# Building a minibinder around a loop and helix of DEP13_01820

A lysine sits in a loop of the UPF0102 protein DEP13_01820, from Gammaproteobacteria, offering a binder a charged tip, a hydrocarbon stem and a backbone that can form hydrogen bonds. Nearby runs a helix bearing both leucines and charged residues. This surface was the target for a helical minibinder of 92 residues.

Target sequence: MLKAQLGKLAEREATRYLESQGLRMFVSNFSCKFGEIDLIMTANAQTLVFVEVRSRCEQVYGSALDTVTAGKQAKLKRTAELFLLARPRYQHFNCRFDVVGIQTNSKHPERITWIRNAV

Starting binder sequence: MDDELDDFFDNFNFNDDDALKNGARRLIALARRRRDSAGSQAQRYARMAIRFLDLFSPEELAEILASLSDPEDRELFREAARRLEERRRRRR

Structure prediction before any mutation:
């Protein structure tokens, strides 16, 4: 229960942050056999941004965000491809994959790291 | 059916292996039925079928082919698989 609530809080925080940066929410929590994508947003008239949200302790935060495994990358790309196939109107959009890291200390301001084109 | 691609996945269970395999069979049959369509629609159906097959491993593709009972669907599947292999080589 608490883990699921913390995950949803991190996703909402990432959404608010990315919206403040000019992105717009499109779809949250898309899931299929090949994997899942936390957030799918638009970043202008013709760009889809597939976002992985990570919630981390402060002491491991930076090093973990620099590495997305080849296996995770493949799952994200297959999942995004199925998403696009299901939505033919978006087939011509530019696509990219971003990572947002959120440090979730209870008493500190949240730290947000946004890495564009991380995959 | 005027725009079957727009609604093809509307009620689709993306987490179900049988649904995904059935989707592949339906796209092959759709591409076969629409081969003689005029303009860009014939190309859309064919491209969609190839891109959908590109999501599957070689083992999964063999499973889908084995599940096709119609000889014309099997032949179209093999043609789509050849074109997929050409696309994969060009990405290099």
């Amino acid at each position: 229960m608490l883990k699921a609530q913390l995950g949803k809080l991190a996703e909402r925080e990432a959404t608010r942050y990315l919206e403040s940066q000019g992105l717009r929410m499109f779809v949250s929590n898309f899931s299929c056999k090949f994997g899942e994508i936390d957030l799918i947003m638009t970043a202008n008239a013709q760009t889809l941004v597939f976002v992985e949200v990570r919630s981390r302790c402060e002491q491991v935060y930076g090093s973990a965000l620099d590495t997305v495994t080849a296996g995770k990358q493949a799952k994200l790309k297959r999942t995004a491809e199925l998403f696009l196939l299901a939505r033919p109107r978006y087939q011509h959009f530019n696509c990219r994959f971003d990572v947002v890291g959120i440090q979730t200390n209870s008493k500190h301001p949240e730290r947000i790291t946004w890495i564009r084109n991380a995959v | 059916m005027d725009d079957e691609l727009d609604d093809f996945f509307d009620n689709f269970n993306f987490n179900d292996d049988d649904a995904l395999k059935n989707g592949a069979r339906r796209l092959i049959a759709l591409a076969r039925r629409r081969r003689d369509s005029a303009g860009s629609q014939a190309q859309r159906y064919a491209r969609m079928a190839i891109r959908f097959l590109d999501l599957f491993s070689p083992e999964e593709l063999a499973e889908i082919l084995a599940s096709l009972s119609d000889p014309e669907d099997r032949e179209l599947f093999r043609e789509a698989a050849r074109r997929l292999e050409e696309r994969r080589r060009r990405r290099r």

A script chose the substitutions, and each candidate was compared with the baseline, the best design up to that point. Every gain or loss described here, like every structure, was computed rather than measured.

## The binder's loop and the hydrophobic patch

The first candidate was F14Q+F52Y+L55I. In a binder loop, F14 rested against target F30, C32, L82 and A86, and its backbone hydrogen-bonded to that of the target's loop lysine, K33. On the binder's third helix, F52 and L55 both touched target L82 and L85, while L55 also met F34 and E81 and bonded through its backbone to R78.

Predicted affinity fell, and the binder could no longer be placed with confidence. Putting a polar amide on a greasy patch probably cost something, though any of the substitutions could have contributed.

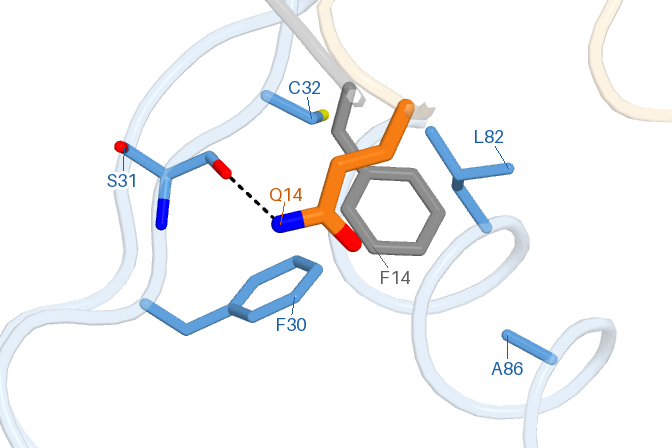
F14Q beside target F30, C32, L82 and A86, with the old side chain in gray, the new one in orange and target residues in blue. These views use one predicted model apiece and draw its polar contacts as dashes; some don't hold up in repeat predictions, and the text doesn't count them.

L5V+F14I+L55T put side chains that branch close to the backbone at positions 14 and 55, and also replaced L5, which leaned on target P88. This candidate came out far behind in the prediction, with no reliable pose. Such side chains may have lacked the reach of the originals.

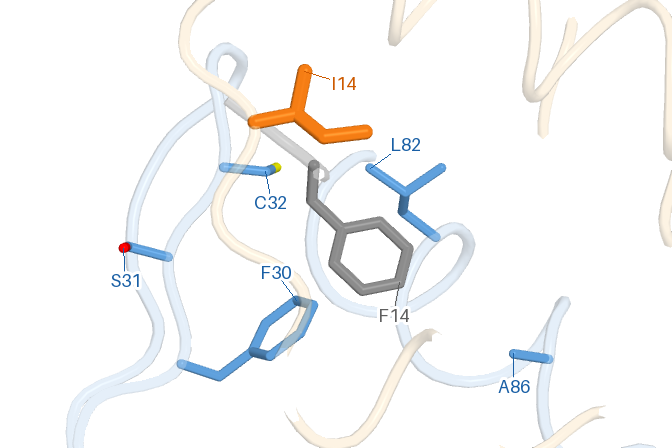
F14I near target F30, C32, L82 and A86.

In L5F+F9V+F14N, a ring replaced the leucine at target P88, while rings were removed from F14 and from F9, which covered target L85 and A86. Predicted affinity dropped steeply. The binding geometry was uncertain, but valine and asparagine would probably leave much of that nonpolar surface uncovered.

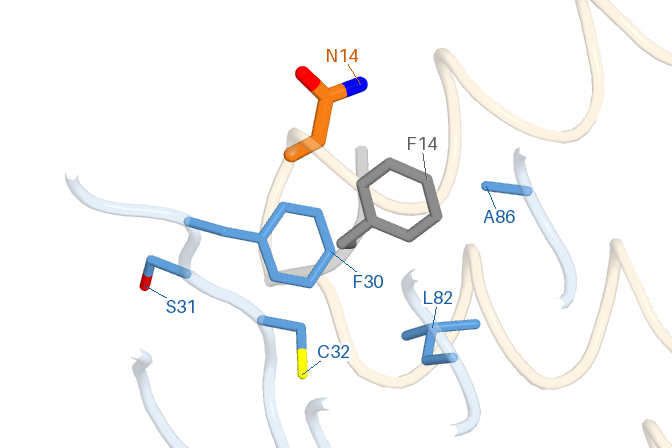
F14N, overlaid on the baseline pose, with target F30, C32, L82 and A86.

## The third helix and the contacts around target K33

D2F+F52M+F77Y exchanged the ring lying on target L82 and L85 for a flexible methionine. Neither D2 nor F77 had a lasting target contact. Predicted affinity rose, and this became the baseline.

M52 touched only target L85, while binder L55 gave up L85 and settled against target R78. Methionine may have let the helix sit more comfortably. F2 and Y77 stayed off the interface, although an effect through the binder's own fold could not be excluded.

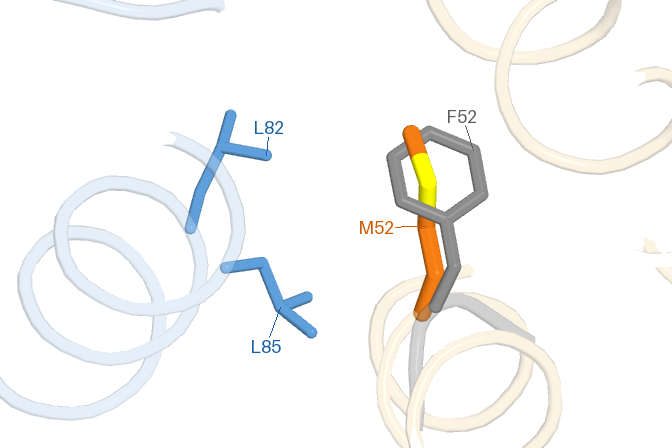
F52M beside target L82 and L85.

Next came N15Y+L20Q. In the new baseline, N15 touched target C32, and L20 nestled against target K33, F34 and L82. The pair finished far behind in the prediction and yielded no trustworthy complex. Glutamine may have been too polar for the leucine's niche, or tyrosine too bulky beside the target's strand.

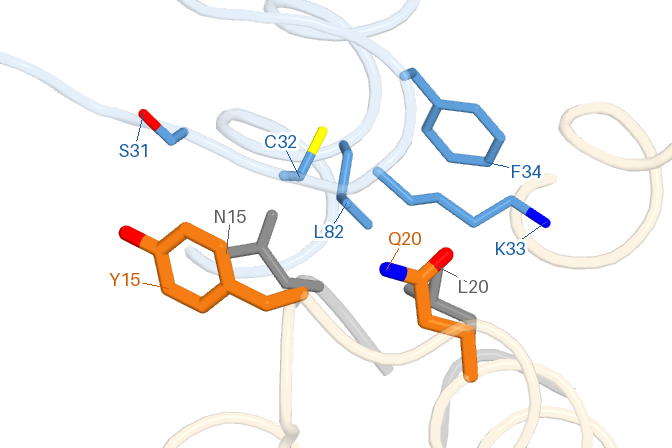
N15Y+L20Q with target S31, C32, K33, F34 and L82.

Q41V+M48Q+Y77F replaced M48, which lay against target L85, and altered two positions outside the interface, restoring the original phenylalanine at 77. Computed affinity fell.

Q48 formed a hydrogen bond to target Q91 but left L85. Binder R51 gained packing against Q91, whereas L20 lost target F34 and L82, and L55 stopped packing against R78. The new bond may not have repaid the lost packing, though the other substitutions could also have mattered.

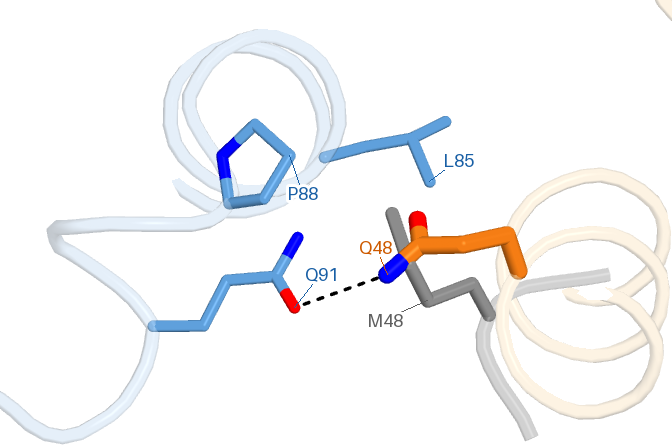
M48Q near target L85, P88 and Q91.

F9Y+F14I+L20Y added a hydroxyl to the ring over target L85 and A86, shrank the side chain beside target F30, and enlarged the one beside K33 and F34. The result was a large fall in predicted affinity. With no dependable pose, crowding at position 20 and poorer coverage at 14 remained only possible explanations.

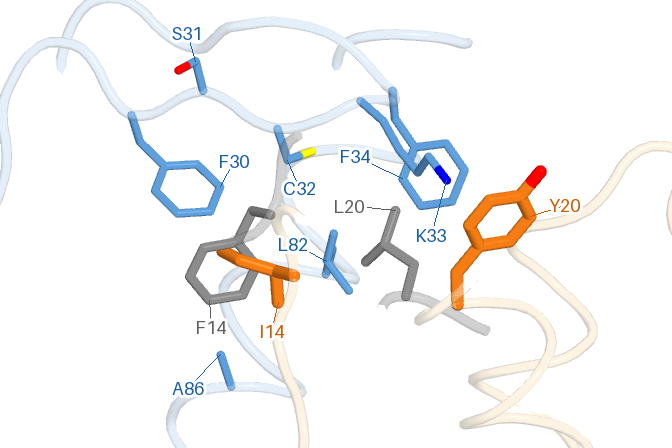
F14I+L20Y among target F30, C32, K33, F34, L82 and A86.

M52V+L55W redistributed bulk along the third helix, where M52 met target L85 and L55 sat among target F34, R78, E81 and L82. The prediction put it far behind and did not settle on an arrangement. Tryptophan was plausibly too large for the space, and valine is both shorter than methionine and less suited to a helix.

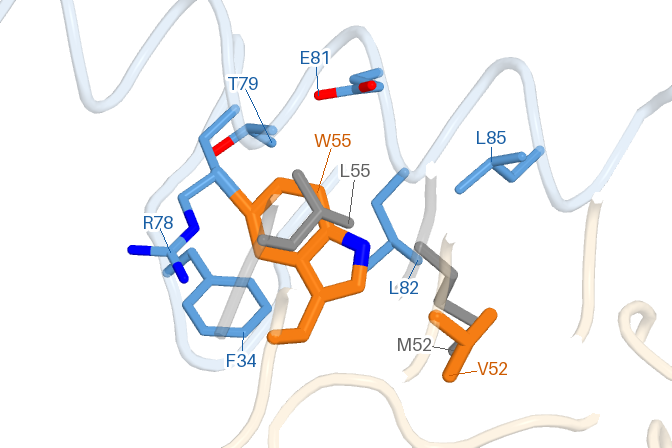
M52V+L55W facing target F34, R78, E81, L82 and L85.

F9Y+R51V+L55S changed the ring at target L85 and A86 and the leucine beside F34, along with R51, which formed a salt bridge with target E81, touched L85 and hydrogen-bonded to Q91. Predicted affinity fell sharply, and the binder's position became unclear. Valine cannot form a salt bridge and serine offers little nonpolar surface, so the helix probably lost both kinds of grip.

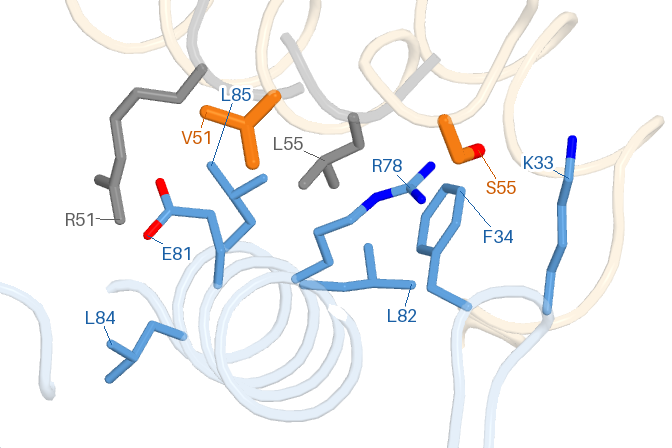
R51V+L55S, superimposed on the baseline pose, with target F34, R78, E81, L82 and L85.

## The rim near target P88 and the neighbouring patch

D6E+M48N lengthened the acid paired with target R89 and put a short amide in place of the methionine on target L85. It came out ahead in the prediction, and both substitutions were carried forward.

E6 kept the salt bridge and also reached target P88. N48 hydrogen-bonded to target Q91 while staying against L85, a combination that glutamine had not achieved. Elsewhere, binder M52 gained target L82 and R51 lost L85. Combining polar bonds with packing probably suited this rim, but neither substitution was tested alone.

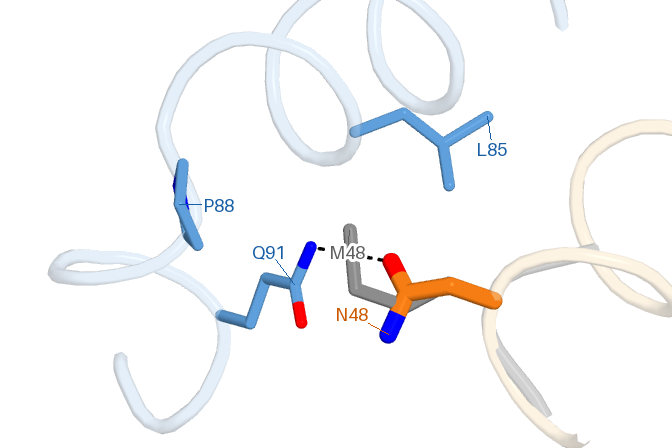
M48N near target L85, P88 and Q91.

F14I+A38G+S57P replaced the ring spanning target F30, C32, L82 and A86, together with two loop residues that made no regular target contact. Modelled affinity fell a long way.

I14 retained F30, C32 and L82 but lost A86 and the backbone bond to target K33. Binder N15 parted from C32 and M52 from L82, although L55 regained L85. Isoleucine seemed unable to span the patch, and glycine and proline may also have altered the binder's loops.

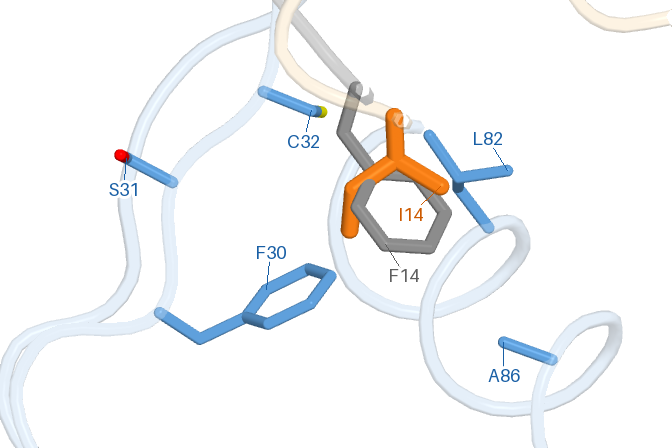
F14I with target F30, C32, L82 and A86.

L5Q+D17S+Q41I changed the leucine on target P88 and the aspartate that packed against target K33 and paired with its charge. Q41 lay outside the interface. Predicted affinity rose, making this the baseline.

Q5 still touched P88 and added a hydrogen bond to the backbone of target L85. S17 stayed against K33, with a hydrogen bond replacing the salt bridge, and I41 found no steady partner. Backbone carbonyls near a helix end are often free to accept a bond, which may explain why glutamine fitted, though its share of the gain was unknown.

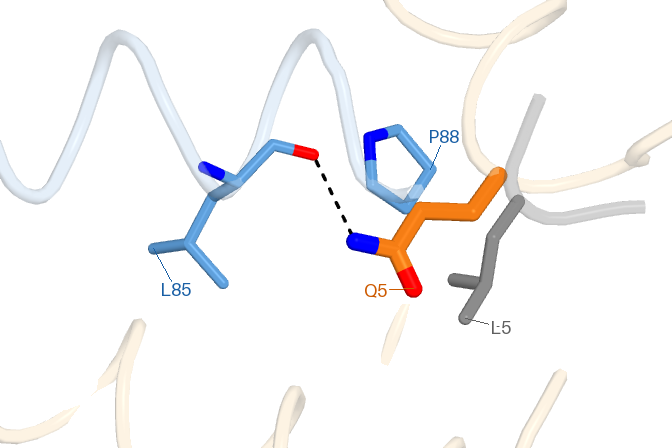
L5Q beside target L85 and P88.

F14I+Q43E paired isoleucine on the target's F30, C32, L82 and A86 patch with a substitution at a noncontacting helix position. This candidate came out behind in the prediction.

The backbone bond to target K33 survived this time, but I14 again missed A86. Binder S17 lost its hold on K33, while F2 picked up target P88 and F9 picked up L82. Those additions apparently did not make up for the losses.

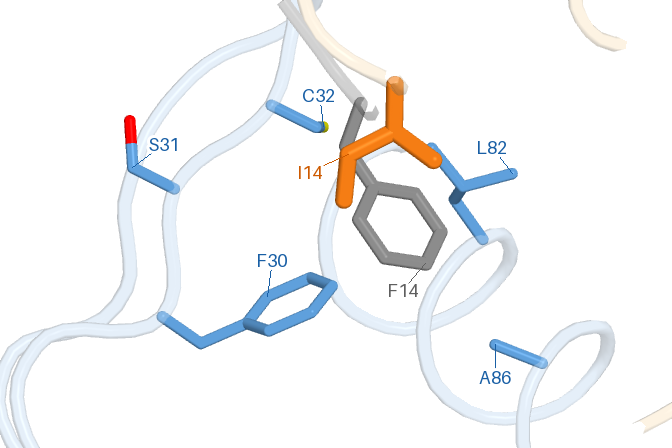
F14I facing target F30, C32, L82 and A86.

N11G+F14I made the same exchange on that patch alongside a glycine at N11, a loop residue with no persistent target contact. Predicted affinity fell heavily.

I14 kept the K33 backbone bond and lacked A86, while binder F9 gained target L82 and E6 slipped off P88. Glycine may have loosened the loop. The missing A86 contact was common to every confidently placed I14 candidate, suggesting that the ring's reach mattered as well as its hydrophobicity.

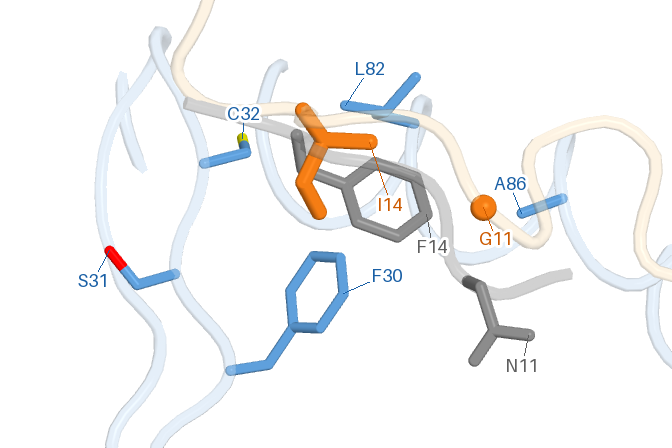
N11G+F14I near target F30, S31, C32, L82 and A86.

## The salt bridges and their neighbours

L20H+R51T+E60H replaced the leucine against target K33, F34 and L82, and the arginine that bridged to target E81 while lying along E81 and L85. E60 only grazed target K33. The candidate trailed far behind in the prediction, without a credible pose. Losing the salt bridge and placing a polar ring in the leucine's niche were both plausible causes.

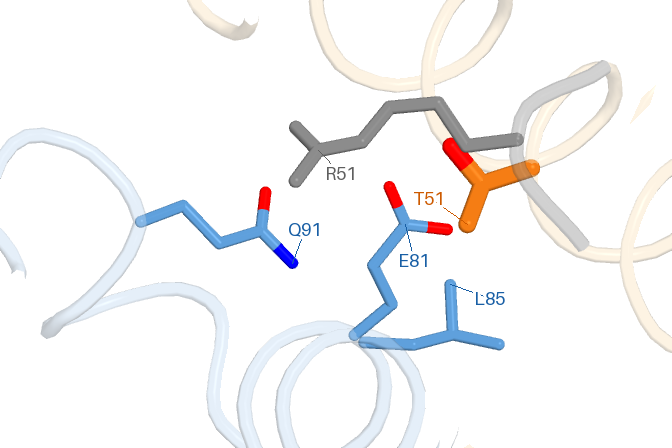
R51T beside target E81, L85 and Q91.

R51M+L55I+E60P removed the charge facing target E81, reshaped the leucine among target F34, R78, E81 and L82, and put proline at the glancing K33 contact. Expected affinity dropped greatly, and no clear binding mode emerged. Methionine could mimic arginine's stem but not its charge, and proline may have disturbed the binder's fourth helix.

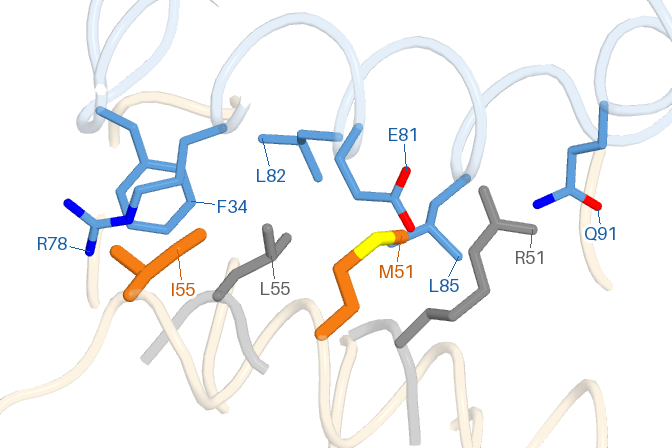
R51M+L55I, overlaid on the baseline pose, with target F34, R78, E81, L82 and L85.

E6W+S17D+M52L altered the glutamate at target P88 and R89, the serine bonded to target K33, and the methionine over target L82 and L85. Predicted affinity fell.

W6 made no sustained target contact, and L52 touched L85 alone. D17 restored the salt bridge to K33, and binder R51 gained a hydrogen bond to target Q91. The lost contacts with P88, R89 and L82 probably outweighed these gains.

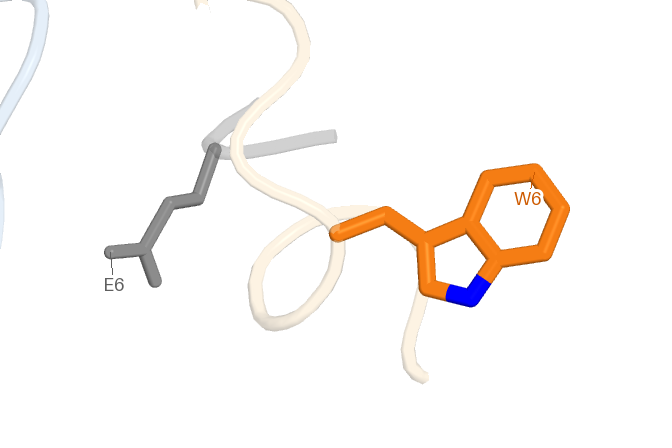
E6W, with the baseline binder laid onto the candidate's pose and no target residue near enough to draw.

F9L+F14L+R51S put leucines in place of the rings covering target F30, C32, L82, L85 and A86, and serine in place of the arginine paired with target E81. It landed far behind in the prediction. No pose was firm enough to interpret, but smaller hydrophobic side chains and a missing charge would probably weaken neighbouring parts of the interface together.

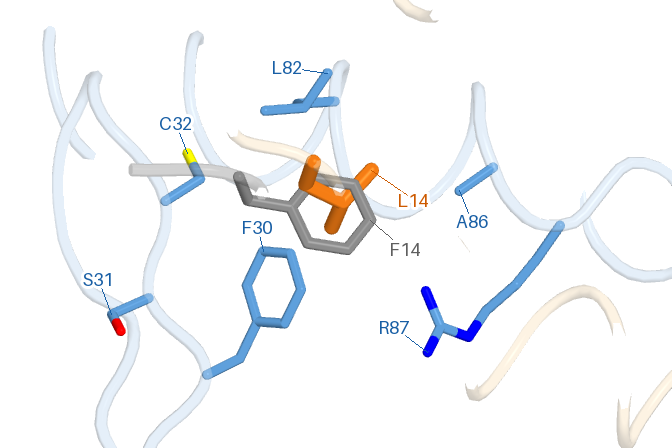
F14L near target F30, C32, L82, A86 and R87.

## The interface as a whole

The best design was the baseline established by L5Q+D17S+Q41I, which in full carried D2F+L5Q+D6E+D17S+Q41I+M48N+F52M+F77Y. It came out far ahead of the starting binder in the prediction, with a confidently modelled interface.

Final binder sequence: MFDEQEDFFDNFNFNDSDALKNGARRLIALARRRRDSAGSIAQRYARNAIRMLDLFSPEELAEILASLSDPEDRELYREAARRLEERRRRRR

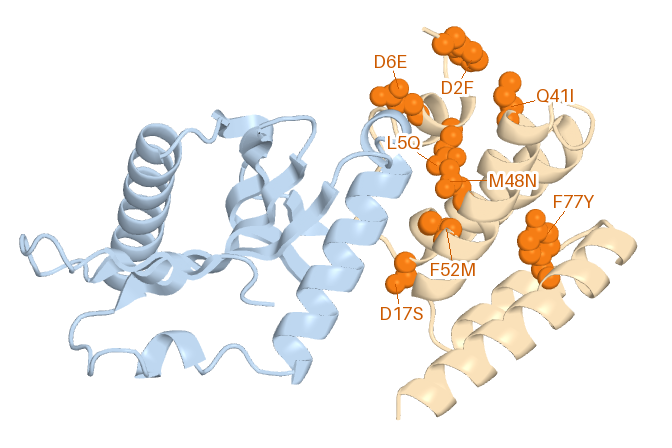
The final complex, with the target in pale blue, the binder in pale orange and side chains that differ from the start as orange spheres.

The predictions favored keeping a hydrophobic center. That meant phenylalanine at binder position 14, reaching from target F30 to A86 with its backbone bonded to K33, and another at 9 over L85 and A86. It also meant leucines at 20 and 55 against target F34 and L82, and a flexible methionine at 52 over L82 and L85.

Around that center, they favored polar side chains that both packed and bonded: arginine at 51 for target E81, glutamate at 6 for P88 and R89, asparagine at 48 for L85 and Q91, glutamine at 5 for P88 and the L85 backbone, and serine at 17 for K33.

Because substitutions always came in groups, these individual preferences were inferences. Still, every candidate that replaced binder F9, F14, L20, R51 or L55 lost predicted affinity, even when the replacement was chemically similar. The predictions argued against shrinking the rings, making the central leucines polar or bulky, and giving up the salt bridges to target E81 and R89. They favored adding hydrogen bonds at the rim while keeping the packing beside them.